The target, a ribonuclease P protein component from Hyphomicrobiales: MRGEQKVMQKKQILRLRKRAEFLAVRNGEKRRGPLFLLEVRQRPEEESQLAKIGEKPRVGFTVTKKNGNAVIRNRIRRRLKEAVRCHAGRDMASSTDYVIVAREQALTAPFTQLAEEISRRISGKDKRRGERKRQTERPESGPVNGK

The starting design, a 79-residue minibinder: DDKYKKAVIKLLKKFKKEMKKKLEKNPGISNDVKLDVIIVFSAYKKKSKFTNKTLNNLLDAMKDIKKKFKREEKKLKKQ

Backbone model:
Amino acid sequence: MRGEQKVMQKKQILRLRKRAEFLAVRNGEKRRGPLFLLEVRQRPEEESQLAKIGEKPRVGFTVTKKNGNAVIRNRIRRRLKEAVRCHAGRDMASSTDYVIVAREQALTAPFTQLAEEISRRISGKDKRRGERKRQTERPESGPVNGK
Amino acid sequence: DDKYKKAVIKLLKKFKKEMKKKLEKNPGISNDVKLDVIIVFSAYKKKSKFTNKTLNNLLDAMKDIKKKFKREEKKLKKQ
């Protein structure tokens, strides 16, 4: 097992399948976005062991009947699955379960916007958090003494 | 609201006690049901934020698990 092989395979994202798992994530942290609600739960080791899933992240999709008929709901699910597969899934944390609860706007929003919003909510931050601390890690600690 | 939360938490404590005993007495219970039980144990901790929606979800989860457990107990008795 090589680190390069793990990167090349893309992070494997499993699917939630049990009602109990969905309900547990629903009781977790909520990260609201304009196109969906993201629910997040860090999974205890005992659950991972019994489910035999290791540290892999998992994702579920909730698309209720208020979002439309079966055709519409299927389309929303497909768009969300693709956004996770192609983009946002790489930001998912180990041993963490996620549920994306669709809003109506998930059907019609541009795909790029949908994928970016999911990725942003998975990371837990706006782009304003300044994760570029490789250049400005502590800019104020030096000037404080200048006054 | 506080009364509802307290009542549901009391039911959760009773559920945890009951499930521990039932699992010990019924080693043939499936991993599917065992997983459901431990999910409730871990997902609904004392420190969890309990809204009415969360409390309703917890009640639903406990009810579903009790039904699954009873169904499997019945199958084990017939075998």
């Amino acid at each position: 097992m090589r680190g390069e092989q793990k990167v090349m395979q893309k992070k494997q994202i499993l699917r939630l399948r049990k009602r109990a798992e969905f309900l547990a994530v629903r009781n977790g942290e909520k990260r609201r976005g304009p196109l969906f609600l993201l629910e997040v739960r860090q999974r205890p080791e005992e659950e991972s062991q019994l489910a035999k899933i290791g540290e892999k992240p998992r994702v579920g999709f909730t698309v209720t009947k208020k979002n439309g008929n079966a055709v519409i709901r299927n389309r929303i699910r497909r768009r969300l699955k693709e956004a996770v597969r192609c983009h946002a899934g790489r930001d998912m944390a180990s041993s963490t379960d996620y549920v994306i609860v669709a809003r109506e706007q998930a059907l019609t929003a541009p795909f790029t916007q949908l994928a970016e919003e999911i990725s942003r909510r998975i990371s837990g931050k706006d782009k304003r958090r300044g994760e570029r601390k490789r250049q400005t890690e502590r800019p104020e600690s030096g000037p404080v003494n200048g006054k | 609201d506080d009364k509802y939360k307290k009542a549901v938490i009391k039911l959760l404590k009773k559920f945890k006690k009951e499930m521990k005993k039932k699992l010990e007495k019924n080693p043939g219970i499936s991993n599917d049901v065992k997983l459901d039980v431990i999910i409730v144990f871990s997902a609904y901790k004392k420190k969890s934020k309990f809204t009415n929606k969360t409390l309703n979800n917890l009640l639903d989860a406990m009810k579903d698990i009790k039904k699954k457990f009873k169904r499997e107990e019945k199958k084990l008795k017939k075998q």

The target site has a basic side, with K18, R19 and R26 around the nonpolar A20, L23 and A24, and an acidic side, where E46 and E47 adjoin L50 and A51. The binder meets it with helices 2 and 3. All structures and binding effects here are computed from modelled interfaces, not measured. Changed residues are always the binder's, and the partners they touch are the target's.

The first candidate combines L35->M and I38->G in helix 2 with N57->F in helix 3. L35 lies against K18, E47, L50 and A51, I38 against E46, E47 and L50, and N57 against L23. Predicted affinity is far lower, and no reliable pose emerges. Glycine may destabilize the helix, but its share cannot be separated from the others'.

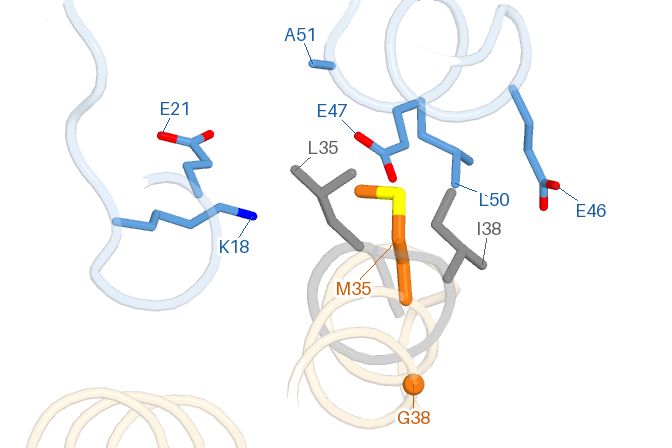
L35->M and I38->G near target K18, E47 and L50, with old side chains gray, new ones orange and target residues blue. The close-ups each come from a single predicted structure, whose polar contacts are dashed; some don't hold up in repeat predictions, and the text doesn't count them.

Again from the start, D36->Q replaces a helix 2 salt bridge to K18, and T54->I a helix 3 residue that grazes N27. The modelled interaction gets much weaker, leaving the binder's placement uncertain. Losing the negative charge beside K18 is a plausible cause.

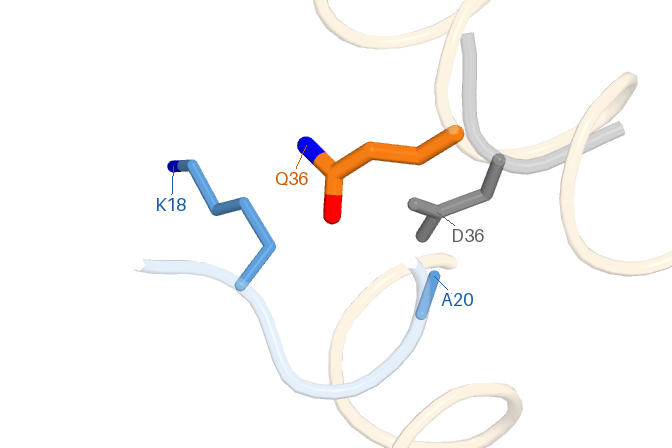
D36->Q beside target K18 and A20.

N57->Y and D60->A alter helix 3, where N57 touches L23 and D60 pairs with R19. The predicted effect is negative. Y57 spreads over R19, F22, L23 and R26, but A60 merely rests against R19, and helix 2 loses contacts with K18, E47 and A24. The extra aromatic surface apparently cannot repay these losses and the missing salt bridge.

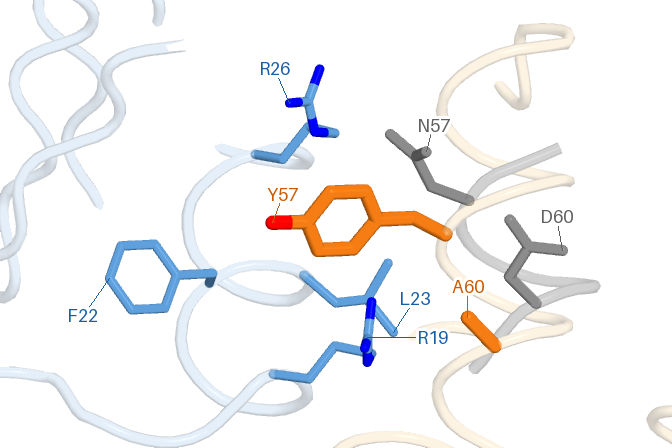
N57->Y and D60->A with target R19, F22, L23 and R26.

Next, I38->A shortens the side chain lying on E46, E47 and L50, while T54->I revisits the light contact with N27. Predicted affinity is higher, and this becomes the best design so far. A38 only skims its neighbours, whereas I54 settles against N27. Less hydrophobic bulk beside the glutamates could help, as could the new packing. Since I54 is acceptable here, D36->Q looks responsible for the earlier loss.

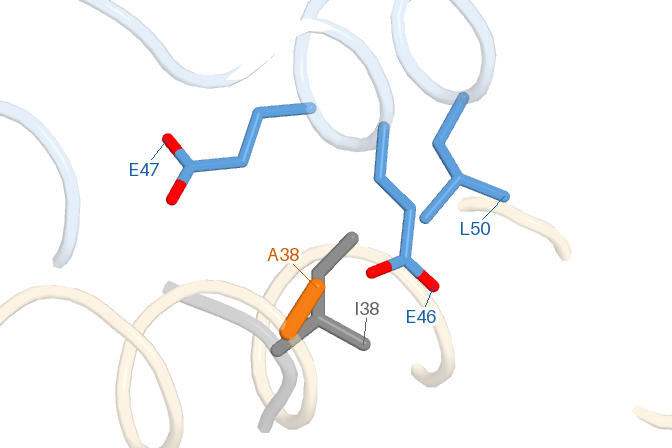
I38->A facing target E46, E47 and L50.

On that background come K34->Q, at a helix 2 contact with L50, and D36->E, at the salt bridge to K18. The modelled interaction gets weaker. Q34 still meets L50, but E36 hardly touches K18. Charge alone seems insufficient, with aspartate's shorter reach probably placing the carboxylate better.

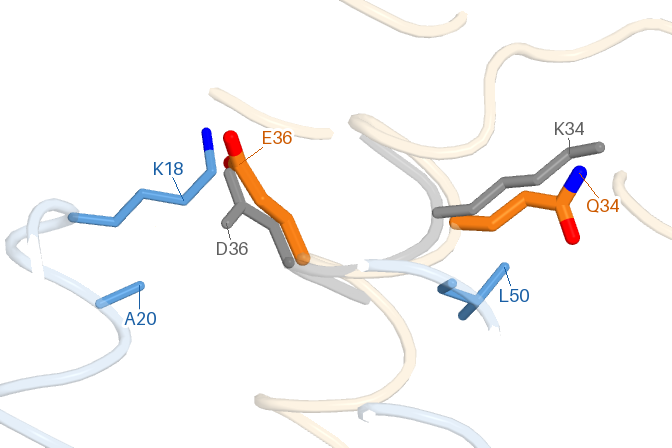
D36->E and K34->Q with target K18, A20 and L50.

A38->Y and Y44->Q change light helix 2 contacts, the former with E46, E47 and L50, the latter with L23 and N27. The predicted effect is strongly negative. With no dependable pose, I can only suggest that tyrosine crowds position 38, or that Y44 helps support the binder's fold.

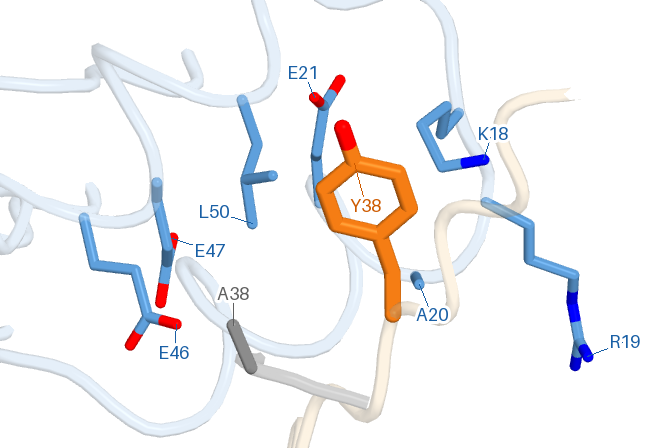
A38->Y laid onto the earlier design's pose, near target E46, E47 and L50.

L35->H and A38->N put polar groups where leucine nestles among K18, E47, L50 and A51 and alanine skims the acidic side. Predicted affinity is much lower, and the complex is poorly defined. Histidine probably substitutes badly for leucine against the nonpolar L50 and A51.

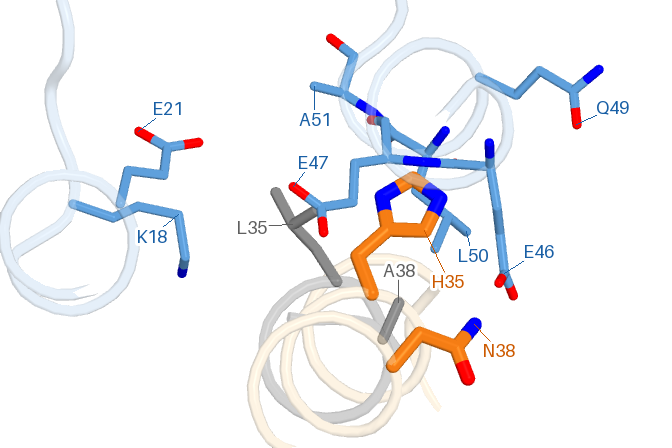
L35->H and A38->N laid onto the earlier design's pose, among target K18, E46, E47, L50 and A51.

I39->A trims a helix 2 residue touching A20, E21 and E47, while K53->F removes a helix 3 positive charge near R26. The modelled interaction becomes far weaker, without a trustworthy pose. Relieving repulsion ought to help, so I suspect the lost isoleucine packing, though the phenylalanine may contribute.

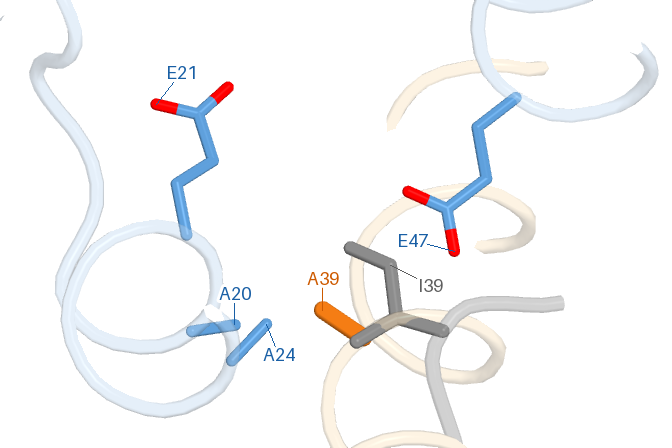
I39->A with target A20, E21, A24 and E47.

Another candidate pairs D36->P, at the K18 salt bridge, with Y44->W, at the faint contact with L23 and N27. The predicted effect is large and negative, and the binder cannot be placed with confidence. Proline removes the charge and tends to break helices, either of which could explain this.

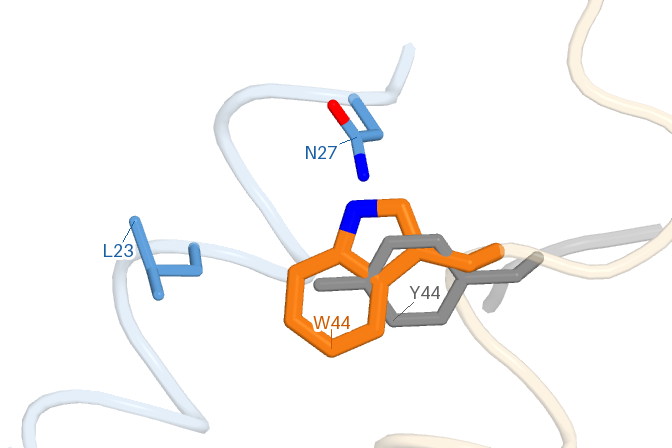
Y44->W near target L23 and N27.

F41->R in helix 2 and A61->V in helix 3 change residues with no consistent target contact. The modelled interaction gets stronger, and both are carried forward. The binder's R41 forms a salt bridge with E46, and V61 reaches L23. Each complements its surroundings, one by charge and one by hydrophobicity, so either may supply the gain.

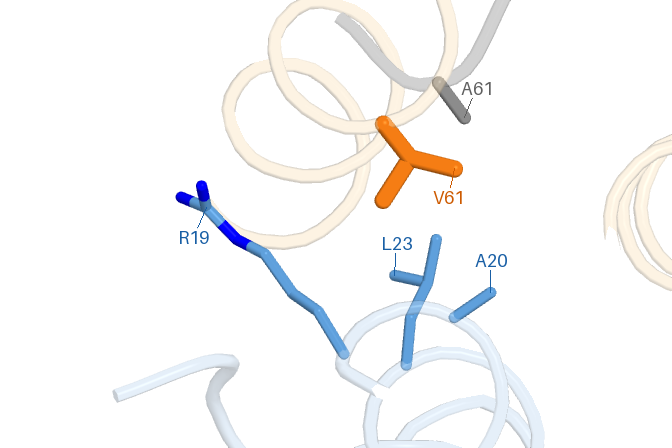
A61->V beside target R19, A20 and L23.

K34->E, I39->V and D60->S come together. K34 rests on L50, I39 on A20, E21 and E47, and D60 pairs with R19. Predicted affinity is lower. E34 keeps its contact, but V39 no longer reaches E21, and S60 offers R19 a hydrogen bond in place of a salt bridge. Both losses plausibly matter, as may adding an acid near the target's acidic side.

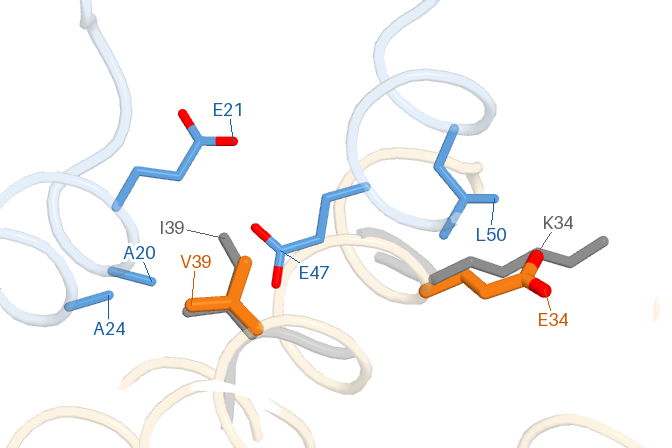
I39->V and K34->E with target A20, E21, E47 and L50.

L35->V shortens the residue among K18, E47, L50 and A51, and V61->L lengthens the one on L23. Here the predicted effect is negative. V35 retains only L50 and A51, and L61 shifts to A20. The binder's N31 gains a hydrogen bond to the target's L50 backbone, apparently too little to offset the lost packing.

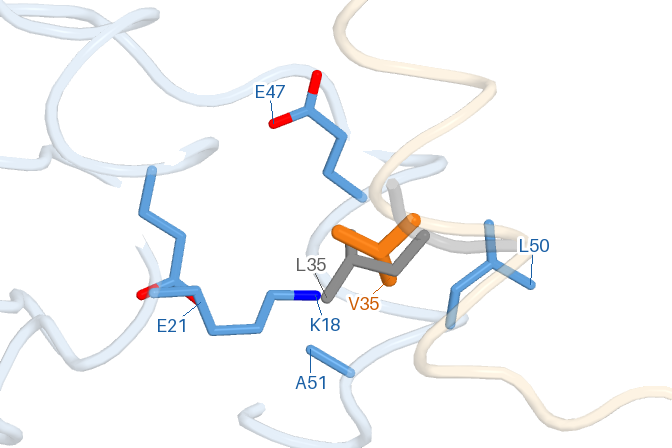
L35->V among target K18, E47, L50 and A51.

A43->M and S48->E in helix 2 accompany N57->E. A43 just brushes N27, S48 has no steady partner, and N57 lies on L23. Predicted affinity is higher, so all three enter the best design so far. M43 covers L23, A24 and N27, while E57 keeps L23 and forms salt bridges with R19 and R26. E48 remains unengaged, and the binder's S42 loses its hydrogen bond to E47. The added packing and charge pairing are the likely sources of the gain.

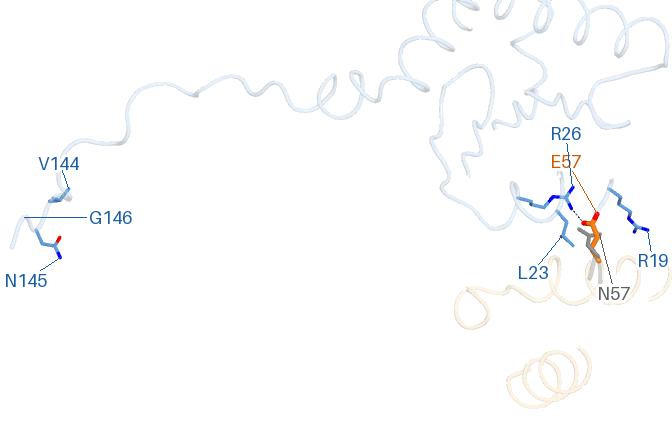
N57->E with target R19, L23 and R26.

N31->I and K46->L alter helix 2 residues that graze L50 and K52, and N27, respectively, while V61->I enlarges one now touching R19 and L23. The modelled interaction gets much weaker, and no convincing pose remains. Position 61 may have little spare room, but the contacts do not explain so large a drop.

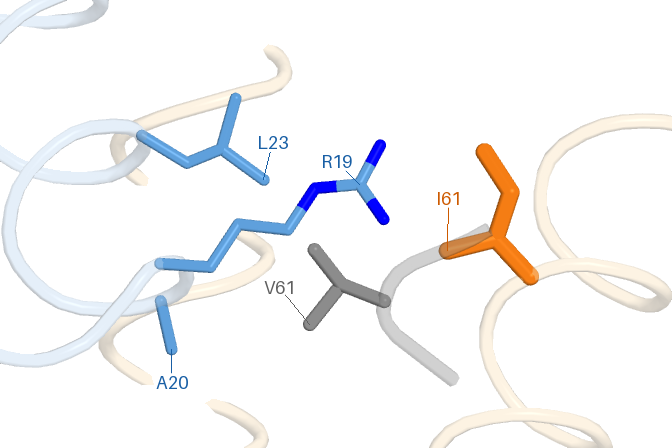
V61->I laid onto the earlier design's pose, by target R19, A20 and L23.

L35->W, A38->Y and M43->F place aromatic rings along helix 2. L35 sits among K18, E47, L50 and A51, A38 now rests on E46, and M43 spans L23, A24 and N27. Predicted affinity is far lower, with no credible binding arrangement. Together the rings probably overfill a closely fitting surface.

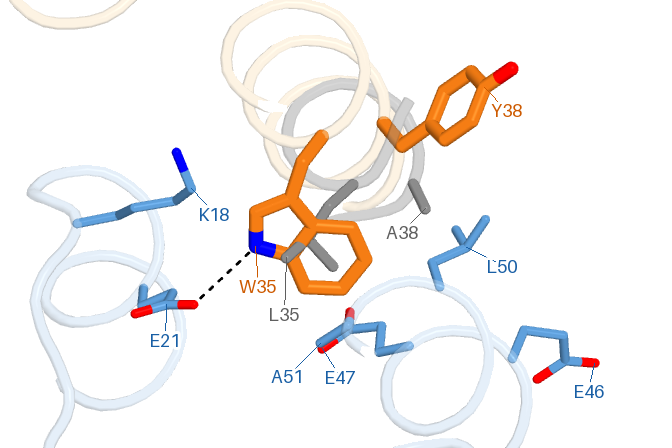
L35->W and A38->Y against target K18, E46, E47, L50 and A51.

A38->Q and K46->V change the contact with E46 and the glancing one with N27. Predicted affinity is essentially unchanged, and neither is kept. Q38 touches E46 and L50, and V46 still only grazes N27. The binder's S42 trades its hydrogen bond to target R41 for one to E47, and the binder's own R41 loses its bridge to E46. Gains and losses seem to cancel.

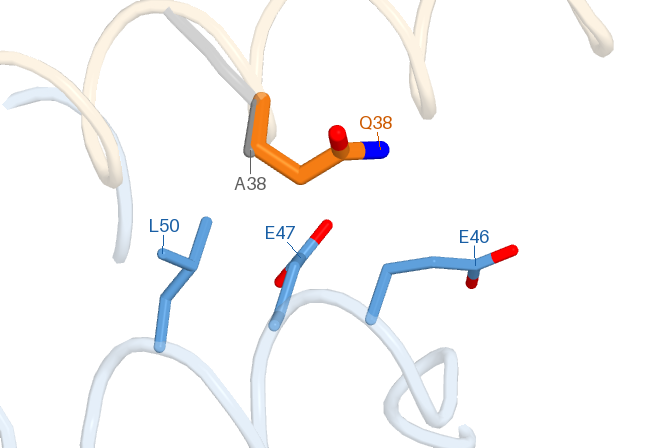
A38->Q near target E46, E47 and L50, with the old binder laid onto the new pose.

The best design overall carries I38->A, F41->R, A43->M, S48->E, T54->I, N57->E and A61->V. Its interface is confidently modelled, and its predicted affinity is far higher than the starting design's.

Its sequence: DDKYKKAVIKLLKKFKKEMKKKLEKNPGISNDVKLDVAIVRSMYKKKEKFTNKILNELLDVMKDIKKKFKREEKKLKKQ

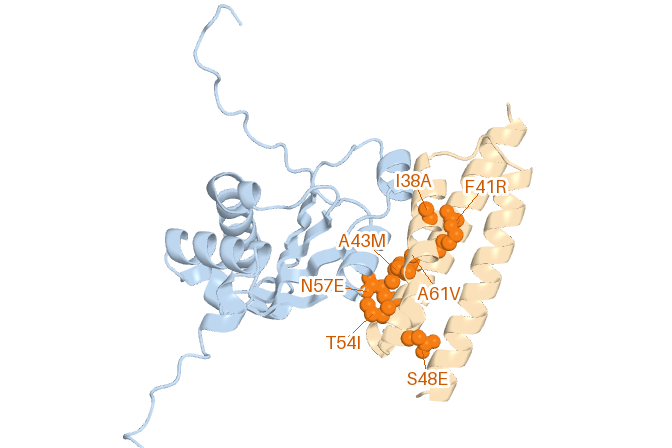
The final complex, with the target pale blue, the binder pale orange and side chains that differ from the start as orange spheres.

Against this target, the predictions favor acidic binder residues facing the basic side: aspartates at 32 and 36 for K18, aspartates at 60 and 64 for R19, and glutamate at 57 between R19 and R26. Arginine at binder position 41 complements E46 on the acidic side. Between these charges, they favor fitted hydrophobic side chains: leucine at 35 against L50 and A51, isoleucine at 39 over A20, and methionine at 43, isoleucine at 54 and valine at 61 around L23. Alanine suits 38, where glutamine also appears tolerable.

Because the changes came in groups, these individual preferences are inferences. The predictions argue against replacing D36, neutralizing D60, shortening L35 or I39, enlarging V61, putting aromatic rings at 35 or 38, and introducing glycine or proline into helix 2.